Biochemist: The target is a phasin protein from Methylobacteriaceae, or possibly one domain of it: MSVETLRQQGADACRAYFAELGDDFTELTAAGRGDMVMMALTARAITSASEAVGIHDAANMQTFAEGFVKQANAEIQVLRGKLLITPTLNRCRTL

The starting design is a 68-residue minibinder: VSVKELRKRKKGPGEVLMEVIKIDIDTLERVEKALKEEGEEEMAEYIRKVKEMAEENVEYLKKLRAAQ

The two are predicted to dock like this:
């Protein structure tokens, strides 16, 4: 399996994760906890990598996780852009 | 347990995320141990730090749910 294919698998896993939990990530980011979003994505990158290639294949896990994290940064930039242009997303609910 | 399965359970705000992070913490511990056994001490230390920060995330989410 090529390095590029494995990075793409990482990116695909990230998109799937964001599709499931993007609303939670948006809420945390709006509350000023973008640091928590990045750590959750980092932990998920490693978990997803281990499921894809196994915990004893450090080199391929790293390649997969790099693709995951690159996509995570892209998803976060899109999310932050939305928050900047929709200021009516307010501090309203419970926190 | 998969994210799709957790979503089917209709968890409250942040509960699905918290449960996924708990699963990831278990995996991070196994990855850390495997890296130590393979002599990858620097990478194992990085994984341990990620695990500790993920544990802090779980505690924050617990407090958020308790405030609801």
């Amino acid at each position: 399996m090529s390095v590029e294919t494995l990075r793409q698998q990482g990116a695909d896993a990230c998109r799937a994760y964001f599709a499931e939990l993007g609303d939670d990530f948006t809420e945390l980011t709006a509350a000023g906890r973008g640091d928590m979003v990045m750590m959750a994505l980092t932990a998920r990158a490693i978990t997803s990598a281990s499921e894809a290639v196994g915990i004893h294949d450090a080199a391929n896990m790293q390649t997969f996780a790099e693709g995951f994290v690159k996509q995570a940064n892209a998803e976060i930039q899109v999310l932050r852009g939305k928050l900047l242009i929709t200021p009516t997303l307010n501090r309203c609910r419970t926190l | 347990v998969s994210v799709k399965e957790l979503r089917k359970r209709k968890k409250g705000p942040g509960e699905v995320l918290m449960e996924v992070i708990k699963i990831d913490i278990d995996t991070l511990e196994r990855v850390e141990k495997a890296l130590k056994e393979e002599g990858e001490e620097e990478m194992a230390e990085y994984i341990r730090k990620v695990k500790e920060m993920a544990e802090e995330n779980v505690e924050y989410l617990k407090k958020l749910r308790a405030a609801q």

How does it sit?

Structural biologist: Its second and third helices lie along a largely hydrophobic target surface running from Met36 to Ile55. Binder Asp24 pairs with target Arg44, and the first helix reaches target Glu20. All structures and binding effects here, however plausible, are computed rather than measured.

Biochemist: That design is our baseline. Binder Arg7 forms a salt bridge with target Glu20, and binder Met53 rests on target Met39. Are Arg7→Lys and Met53→Glu tolerated without loss of affinity?

Structural biologist: Yes, predicted affinity is about unchanged, so the baseline stays. Lysine keeps the bridge and adds a backbone hydrogen bond, while glutamate still lies against Met39, probably through its aliphatic stem.

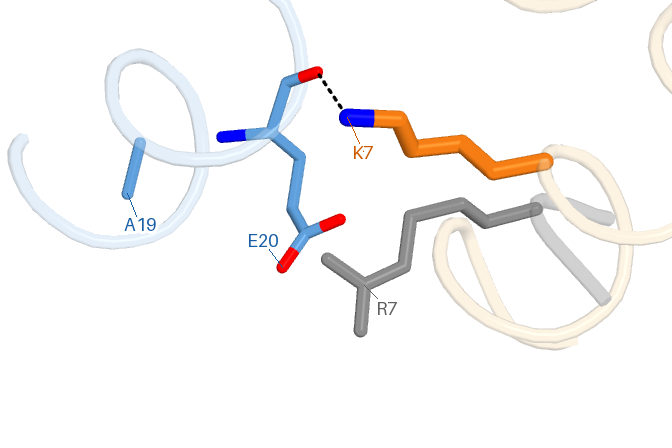
Arg7→Lys beside target Ala19 and Glu20, with the old side chain gray, the new one orange and target residues blue. The close-ups each come from a single predicted structure, whose polar contacts are dashed; some don't hold up in repeat predictions, and the text doesn't count them.

Biochemist: Besides pairing with target Arg44, binder Asp24 hydrogen-bonds to target Thr47. Binder Ala34 touches target Ile55. Is Asp24→Arg with Ala34→Val a gain or a loss?

Structural biologist: Seemingly a large loss, with no reliable pose predicted. Arginine facing Arg44 would turn attraction into repulsion, though the valine may contribute too.

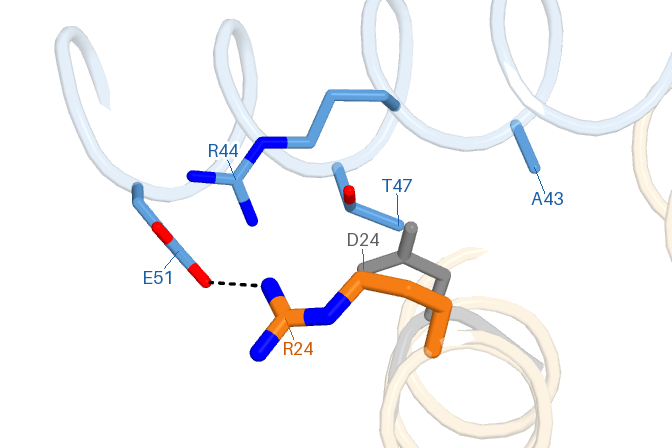
Asp24→Arg with target Ala43, Arg44, Thr47 and Glu51.

Biochemist: Which way do Ala34→Leu and Val50→Ile shift affinity? The alanine meets target Ile55, and the valine meets target Thr42 and Ala43.

Structural biologist: Downward, in the prediction. Both larger residues keep the same partners, while binder Arg7 stops packing against target Glu20. Crowding is conceivable, but the contacts offer no clear explanation.

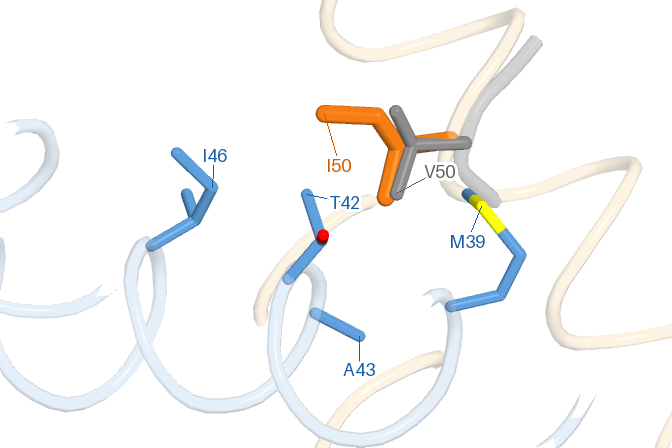
Val50→Ile with target Met39, Thr42, Ala43 and Ile46.

Biochemist: Binder Ile47, Met53 and Tyr60 lie on target Ile46, Met39 and Met36, respectively. Do Ile47→Arg, Met53→Leu and Tyr60→Leu make it stick better?

Structural biologist: No, modelled binding is far worse, and the binder shifts. The arginine finds no stable partner, while Leu53 moves to target Ile46 and Leu60 to target Met38. Together they probably disrupt how the third helix fits its hydrophobic track.

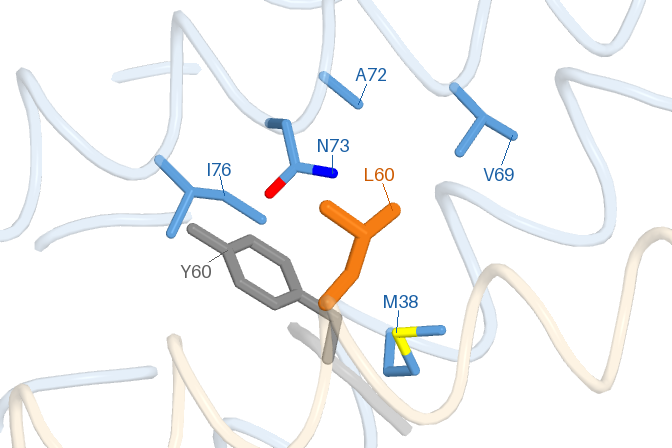
Tyr60→Leu, with the old binder laid onto the new pose, near target Met38, Val69, Ala72, Asn73 and Ile76.

Biochemist: Binder Val3 touches target Glu20, binder Leu28 sits on target Ala43 and Ile46, and binder Leu64 has no lasting contact. Do Val3→Ala, Leu28→Tyr and Leu64→Lys raise binding?

Structural biologist: They don't; predicted binding falls sharply, and no convincing pose emerges. I suspect the bulky, polar-tipped tyrosine fits poorly in leucine's hydrophobic spot, but it isn't tested alone.

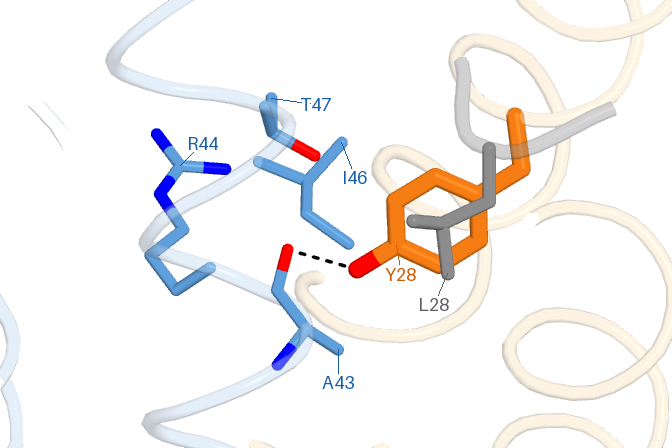
Leu28→Tyr with target Ala43, Arg44, Ile46 and Thr47.

Biochemist: What happens with Lys4→His and Asn57→Asp? The lysine grazes target Glu20, and the asparagine lies against target Met36, hydrogen-bonding to its backbone.

Structural biologist: Predicted affinity rises, and both replacements enter the baseline. His4 makes no persistent contact, Asp57 stays on Met36 without the hydrogen bond, and binder Arg7 loses its packing on Glu20. The contacts don't account for this gain.

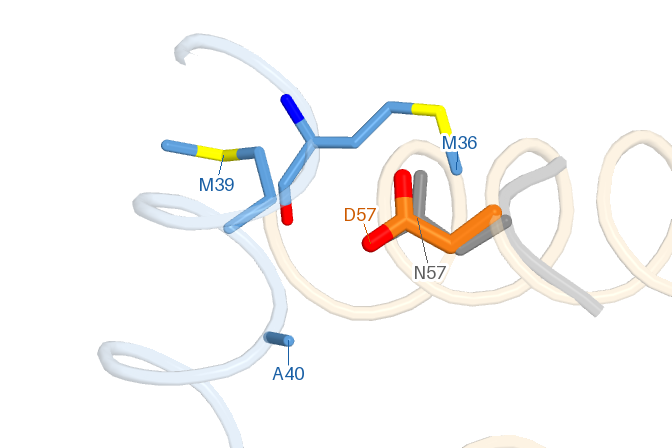
Asn57→Asp with target Met36, Met39 and Ala40.

Biochemist: Binder Gly14 only brushes target Asp24, binder Thr27 touches target Thr47, and binder Val31 meets target Ile46 and Ile55. Are Gly14→His, Thr27→Lys and Val31→Phe tolerated?

Structural biologist: Yes, and computed affinity improves, so all three join the baseline. The pose shifts: His14 rests on target Leu28, Lys27 adds a salt bridge to target Glu51, and Phe31 extends its reach to target Ser50 and Met61. Binder Arg7 now pairs with target Asp24. Broader packing and complementary charges plausibly outweigh the contacts that binder Val16 and Leu17 give up around target Leu21 and Phe25.

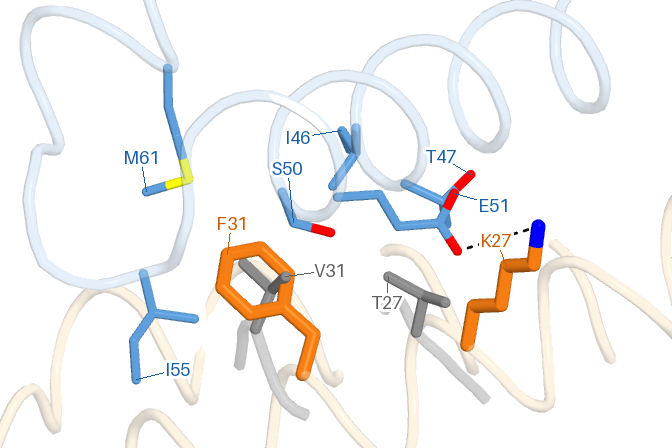
Val31→Phe and Thr27→Lys with target Ile46, Thr47, Ser50, Glu51, Ile55 and Met61.

Biochemist: Binder Ile21, Ala54 and Asp57 now touch target Ala40, Met39 and Met36, respectively. Is the variant with Ile21→Trp, Ala54→Glu and Asp57→Val a gain or a loss?

Structural biologist: A large predicted loss. Tryptophan reaches target Tyr17 and Leu28, glutamate lies against target Ala40 and Ala43, and valine adds Met39. However, binder Pro13 and His14 lose hold of target Leu28. The ring may displace its neighbors, and the new charge may be costly on a nonpolar surface.

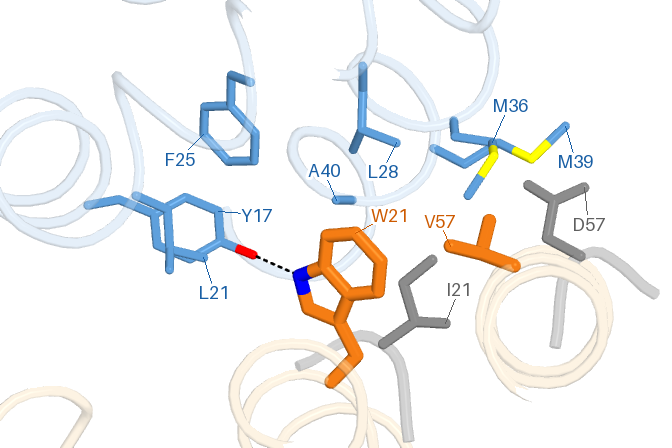
Ile21→Trp and Asp57→Val with target Tyr17, Leu21, Phe25, Leu28, Met36, Met39 and Ala40.

Biochemist: Binder Pro13 sits against target Asp24, Glu27 and Leu28, binder Val50 against target Ile46, and binder Met53 against target Met39. Which way do Pro13→Lys, Val50→His and Met53→Tyr move affinity?

Structural biologist: Neither way appreciably, by prediction, so the baseline stands. Lysine trades proline's packing for a salt bridge to Glu27, histidine touches target Thr42 and Ile46, and tyrosine keeps Met39. Gains and losses may simply cancel.

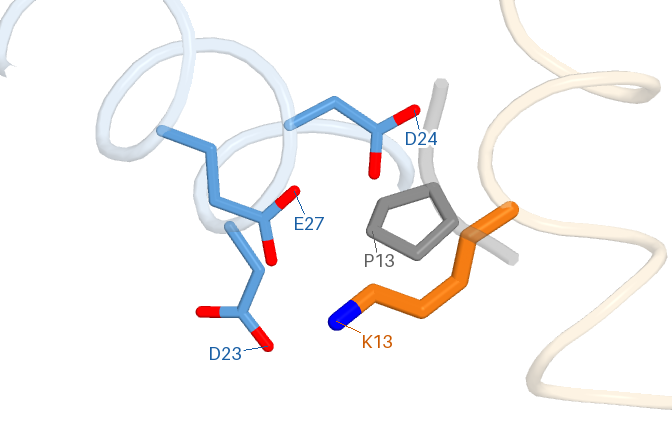
Pro13→Lys, with the old binder laid onto the new pose, near target Asp23, Asp24 and Glu27.

Biochemist: Do Val16→Ile, Leu17→Ala and Leu61→Val help it stick? Val16 touches target Asp24, Leu17 spans target Leu28 and Met36, and Leu61 also meets Met36.

Structural biologist: No, binding is expected to be much weaker. Ile16 and Val61 keep their partners, but Ala17 hardly reaches either of its own, and binder Tyr60 leaves Met36. Shorter side chains probably leave this hydrophobic patch underfilled.

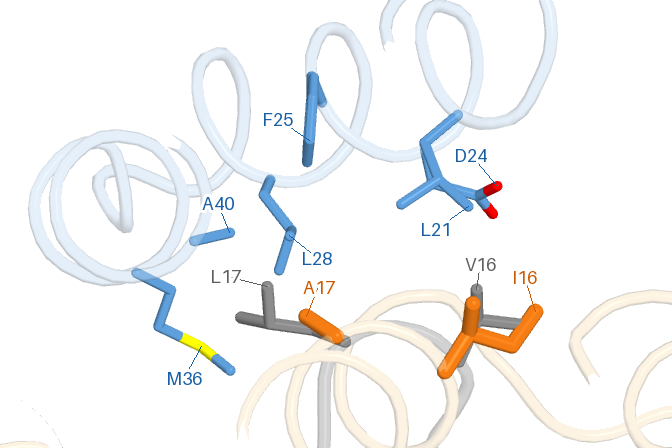
Leu17→Ala and Val16→Ile with target Leu21, Asp24, Phe25, Leu28, Met36 and Ala40.

Biochemist: Binder His14 touches target Leu28, binder Asp24 pairs with target Arg44, and binder Phe31 covers target Ile46, Ser50, Ile55 and Met61. Do His14→Glu, Asp24→Gln and Phe31→Tyr raise binding?

Structural biologist: They don't; they lower it in the model. Glu14 gains a salt bridge to target Arg33. Gln24 keeps the hydrogen bond to target Thr47 but cannot form an ion pair with Arg44, and Tyr31 loses Ile46 and Met61. Either loss could outweigh the new bridge.

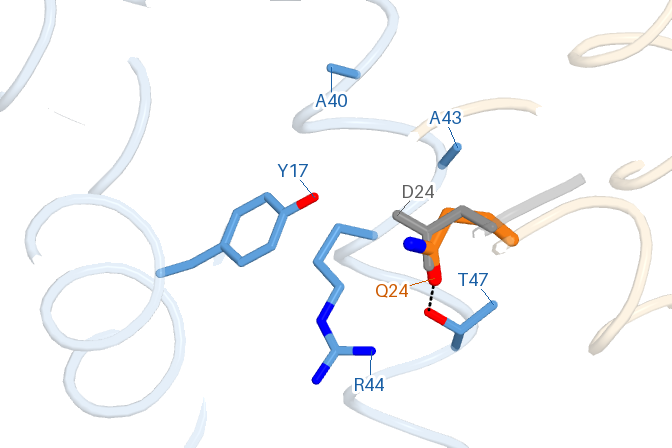
Asp24→Gln with target Tyr17, Ala40, Ala43, Arg44 and Thr47.

Biochemist: Binder Arg7 and Lys27 bridge to target Asp24 and Glu51, respectively, and binder Phe31 covers the patch by target Ile55. What follows from Arg7→Glu, Lys27→Phe and Phe31→Ile?

Structural biologist: Predicted affinity holds steady, and the baseline stays. Both bridges vanish, Phe27 rests on target Thr47, and Ile31 retains target Ile46 and Ser50. Binder Glu40 and Met43 now reach target Ala58, which may compensate. Neither bridge looks indispensable.

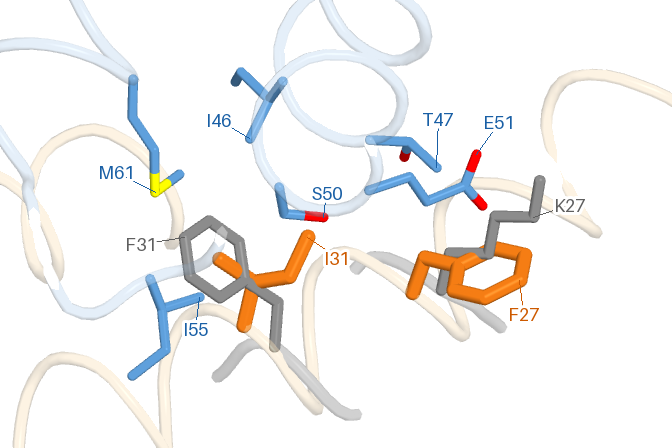
Phe31→Ile and Lys27→Phe with target Ile46, Thr47, Ser50, Glu51, Ile55 and Met61.

Biochemist: Binder Leu28 nestles against target Ile46 and Thr47, while binder Met43 has no regular partner. Are Leu28→Lys and Met43→Arg tolerated?

Structural biologist: No, predicted affinity drops steeply, and the binder has no dependable pose. Burying lysine's charge is a likely cause. The variant with tyrosine here also loses its pose, although both carry other replacements.

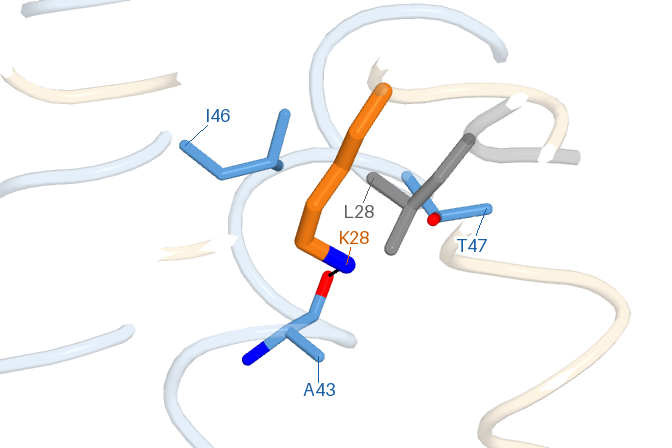
Leu28→Lys with target Ala43, Ile46 and Thr47.

Biochemist: Binder Val20 touches target Leu21, and binder Phe31 lies among target Ile46, Ser50, Ile55 and Met61. Is Val20→Leu with Phe31→Asp a gain or a loss?

Structural biologist: A heavy loss, as modelled. Leu20 keeps Leu21. Asp31 hydrogen-bonds to Ser50 and touches Ile55 but abandons Ile46 and Met61, while binder Met53 and Ala54 leave target Met39. A hydrogen bond probably cannot repay placing a carboxylate among nonpolar residues.

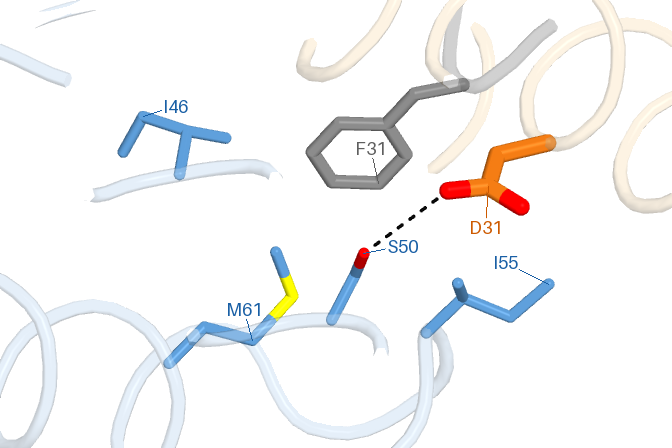
Phe31→Asp with target Ile46, Ser50, Ile55 and Met61.

Biochemist: Which way do Phe31→Ile, Glu38→Lys and Asp57→Asn shift affinity? The ring occupies that same patch, Glu38 touches target Ile55 and His56, and Asp57 touches target Met36.

Structural biologist: Neither way; affinity is likely unchanged, and the baseline remains. Ile31 settles on target Thr47 and Ser50, while Lys38 and Asn57 keep their predecessors' partners. This suggests that neither acidic charge is essential.

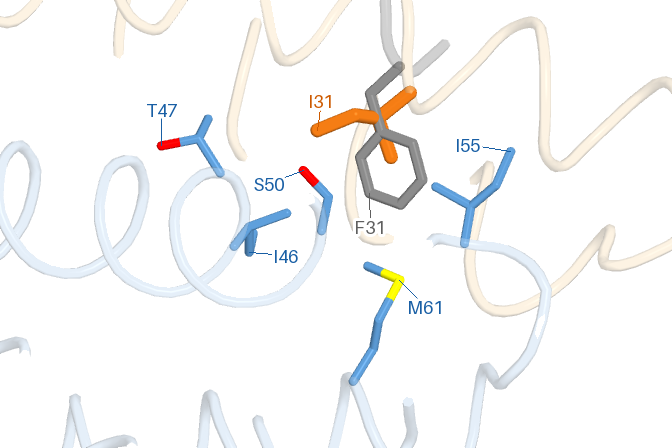
Phe31→Ile with target Ile46, Thr47, Ser50, Ile55 and Met61.

Biochemist: Do Arg7→Phe, Val16→Met and Phe31→Met improve binding? Binder Arg7 bonds to target Asp24 and the Glu20 backbone, binder Val16 touches target Asp24, and binder Phe31 reaches from target Ile46 to Met61.

Structural biologist: No, predicted binding worsens. Phe7 has no firm contact, Met16 stays on target Asp24, and Met31 covers much of the old patch but misses Met61. Similar losses cost little in the Glu7 variant, so they explain little. Methionine's flexibility might matter.

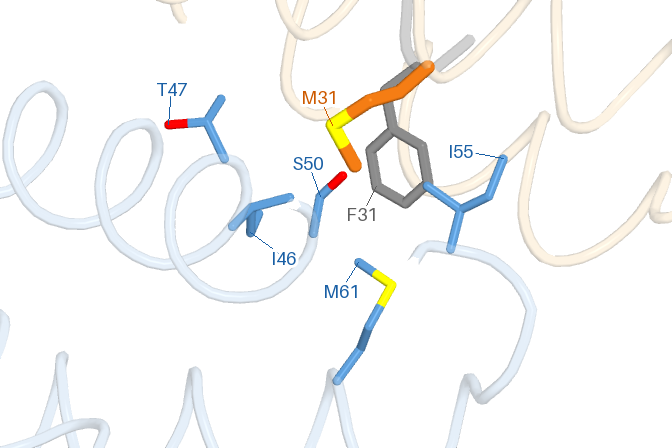
Phe31→Met with target Ile46, Thr47, Ser50, Ile55 and Met61.

Biochemist: Binder Val20 meets target Leu21, binder Phe31 covers the patch by target Ile55, and binder Ala54 touches target Met39. Do Val20→Ile, Phe31→Ile and Ala54→Ser raise binding?

Structural biologist: They do in the prediction, and this variant becomes the baseline. Ile20 adds target Phe25, Ile31 sits on target Thr47 and Ser50, and Ser54 only skims target Met39 and Ala43. Binder His14 also hydrogen-bonds to target Arg33. Since the other Ile31 variants are neutral, fuller packing at position 20 is an attractive explanation, though nothing isolates it.

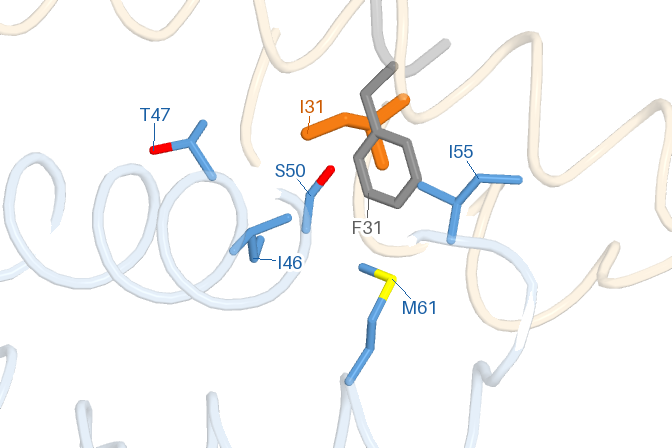
Phe31→Ile with target Ile46, Thr47, Ser50, Ile55 and Met61.

Biochemist: Which design is best overall?

Structural biologist: That one, predicted to bind far better than the start, with a confidently modelled interface. It carries Lys4→His, Gly14→His, Val20→Ile, Thr27→Lys, Val31→Ile, Ala54→Ser and Asn57→Asp.

Its sequence is: VSVHELRKRKKGPHEVLMEIIKIDIDKLERIEKALKEEGEEEMAEYIRKVKEMSEEDVEYLKKLRAAQ

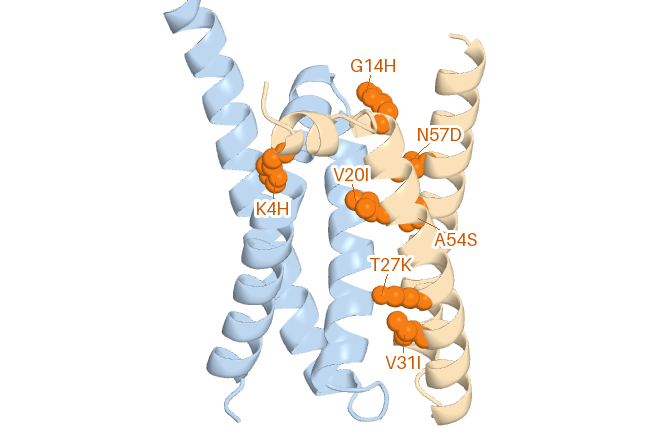
The whole final complex, with the target pale blue, the binder pale orange and side chains that differ from the start as orange spheres.

Biochemist: So what does this target want from a binder?

Structural biologist: The predictions favor well-fitted hydrophobic packing around an acidic anchor, though the replacements come in groups, so individual roles are inferred. The anchor is binder Asp24, facing target Arg44 and Thr47.

Along the second helix, they favor Leu17 against target Leu28 and Met36, Ile20 against target Leu21 and Phe25, and Ile21 over target Ala40. Binder Leu28 suits target Ala43, Ile46 and Thr47, and position 31 takes isoleucine or phenylalanine near target Ser50. On the third helix, Ile47 covers target Ile46, while Tyr60 and Leu61 cover target Met36. Binder positions 7, 27, 38 and 53 appear more forgiving.

The predictions argue against removing or reversing the charge at binder position 24, putting charges at 28, 31, 47 or 54, shrinking Leu17, or forcing large rings into 21 or 28. Extra salt bridges at the edge do not reliably make up for disturbing that core.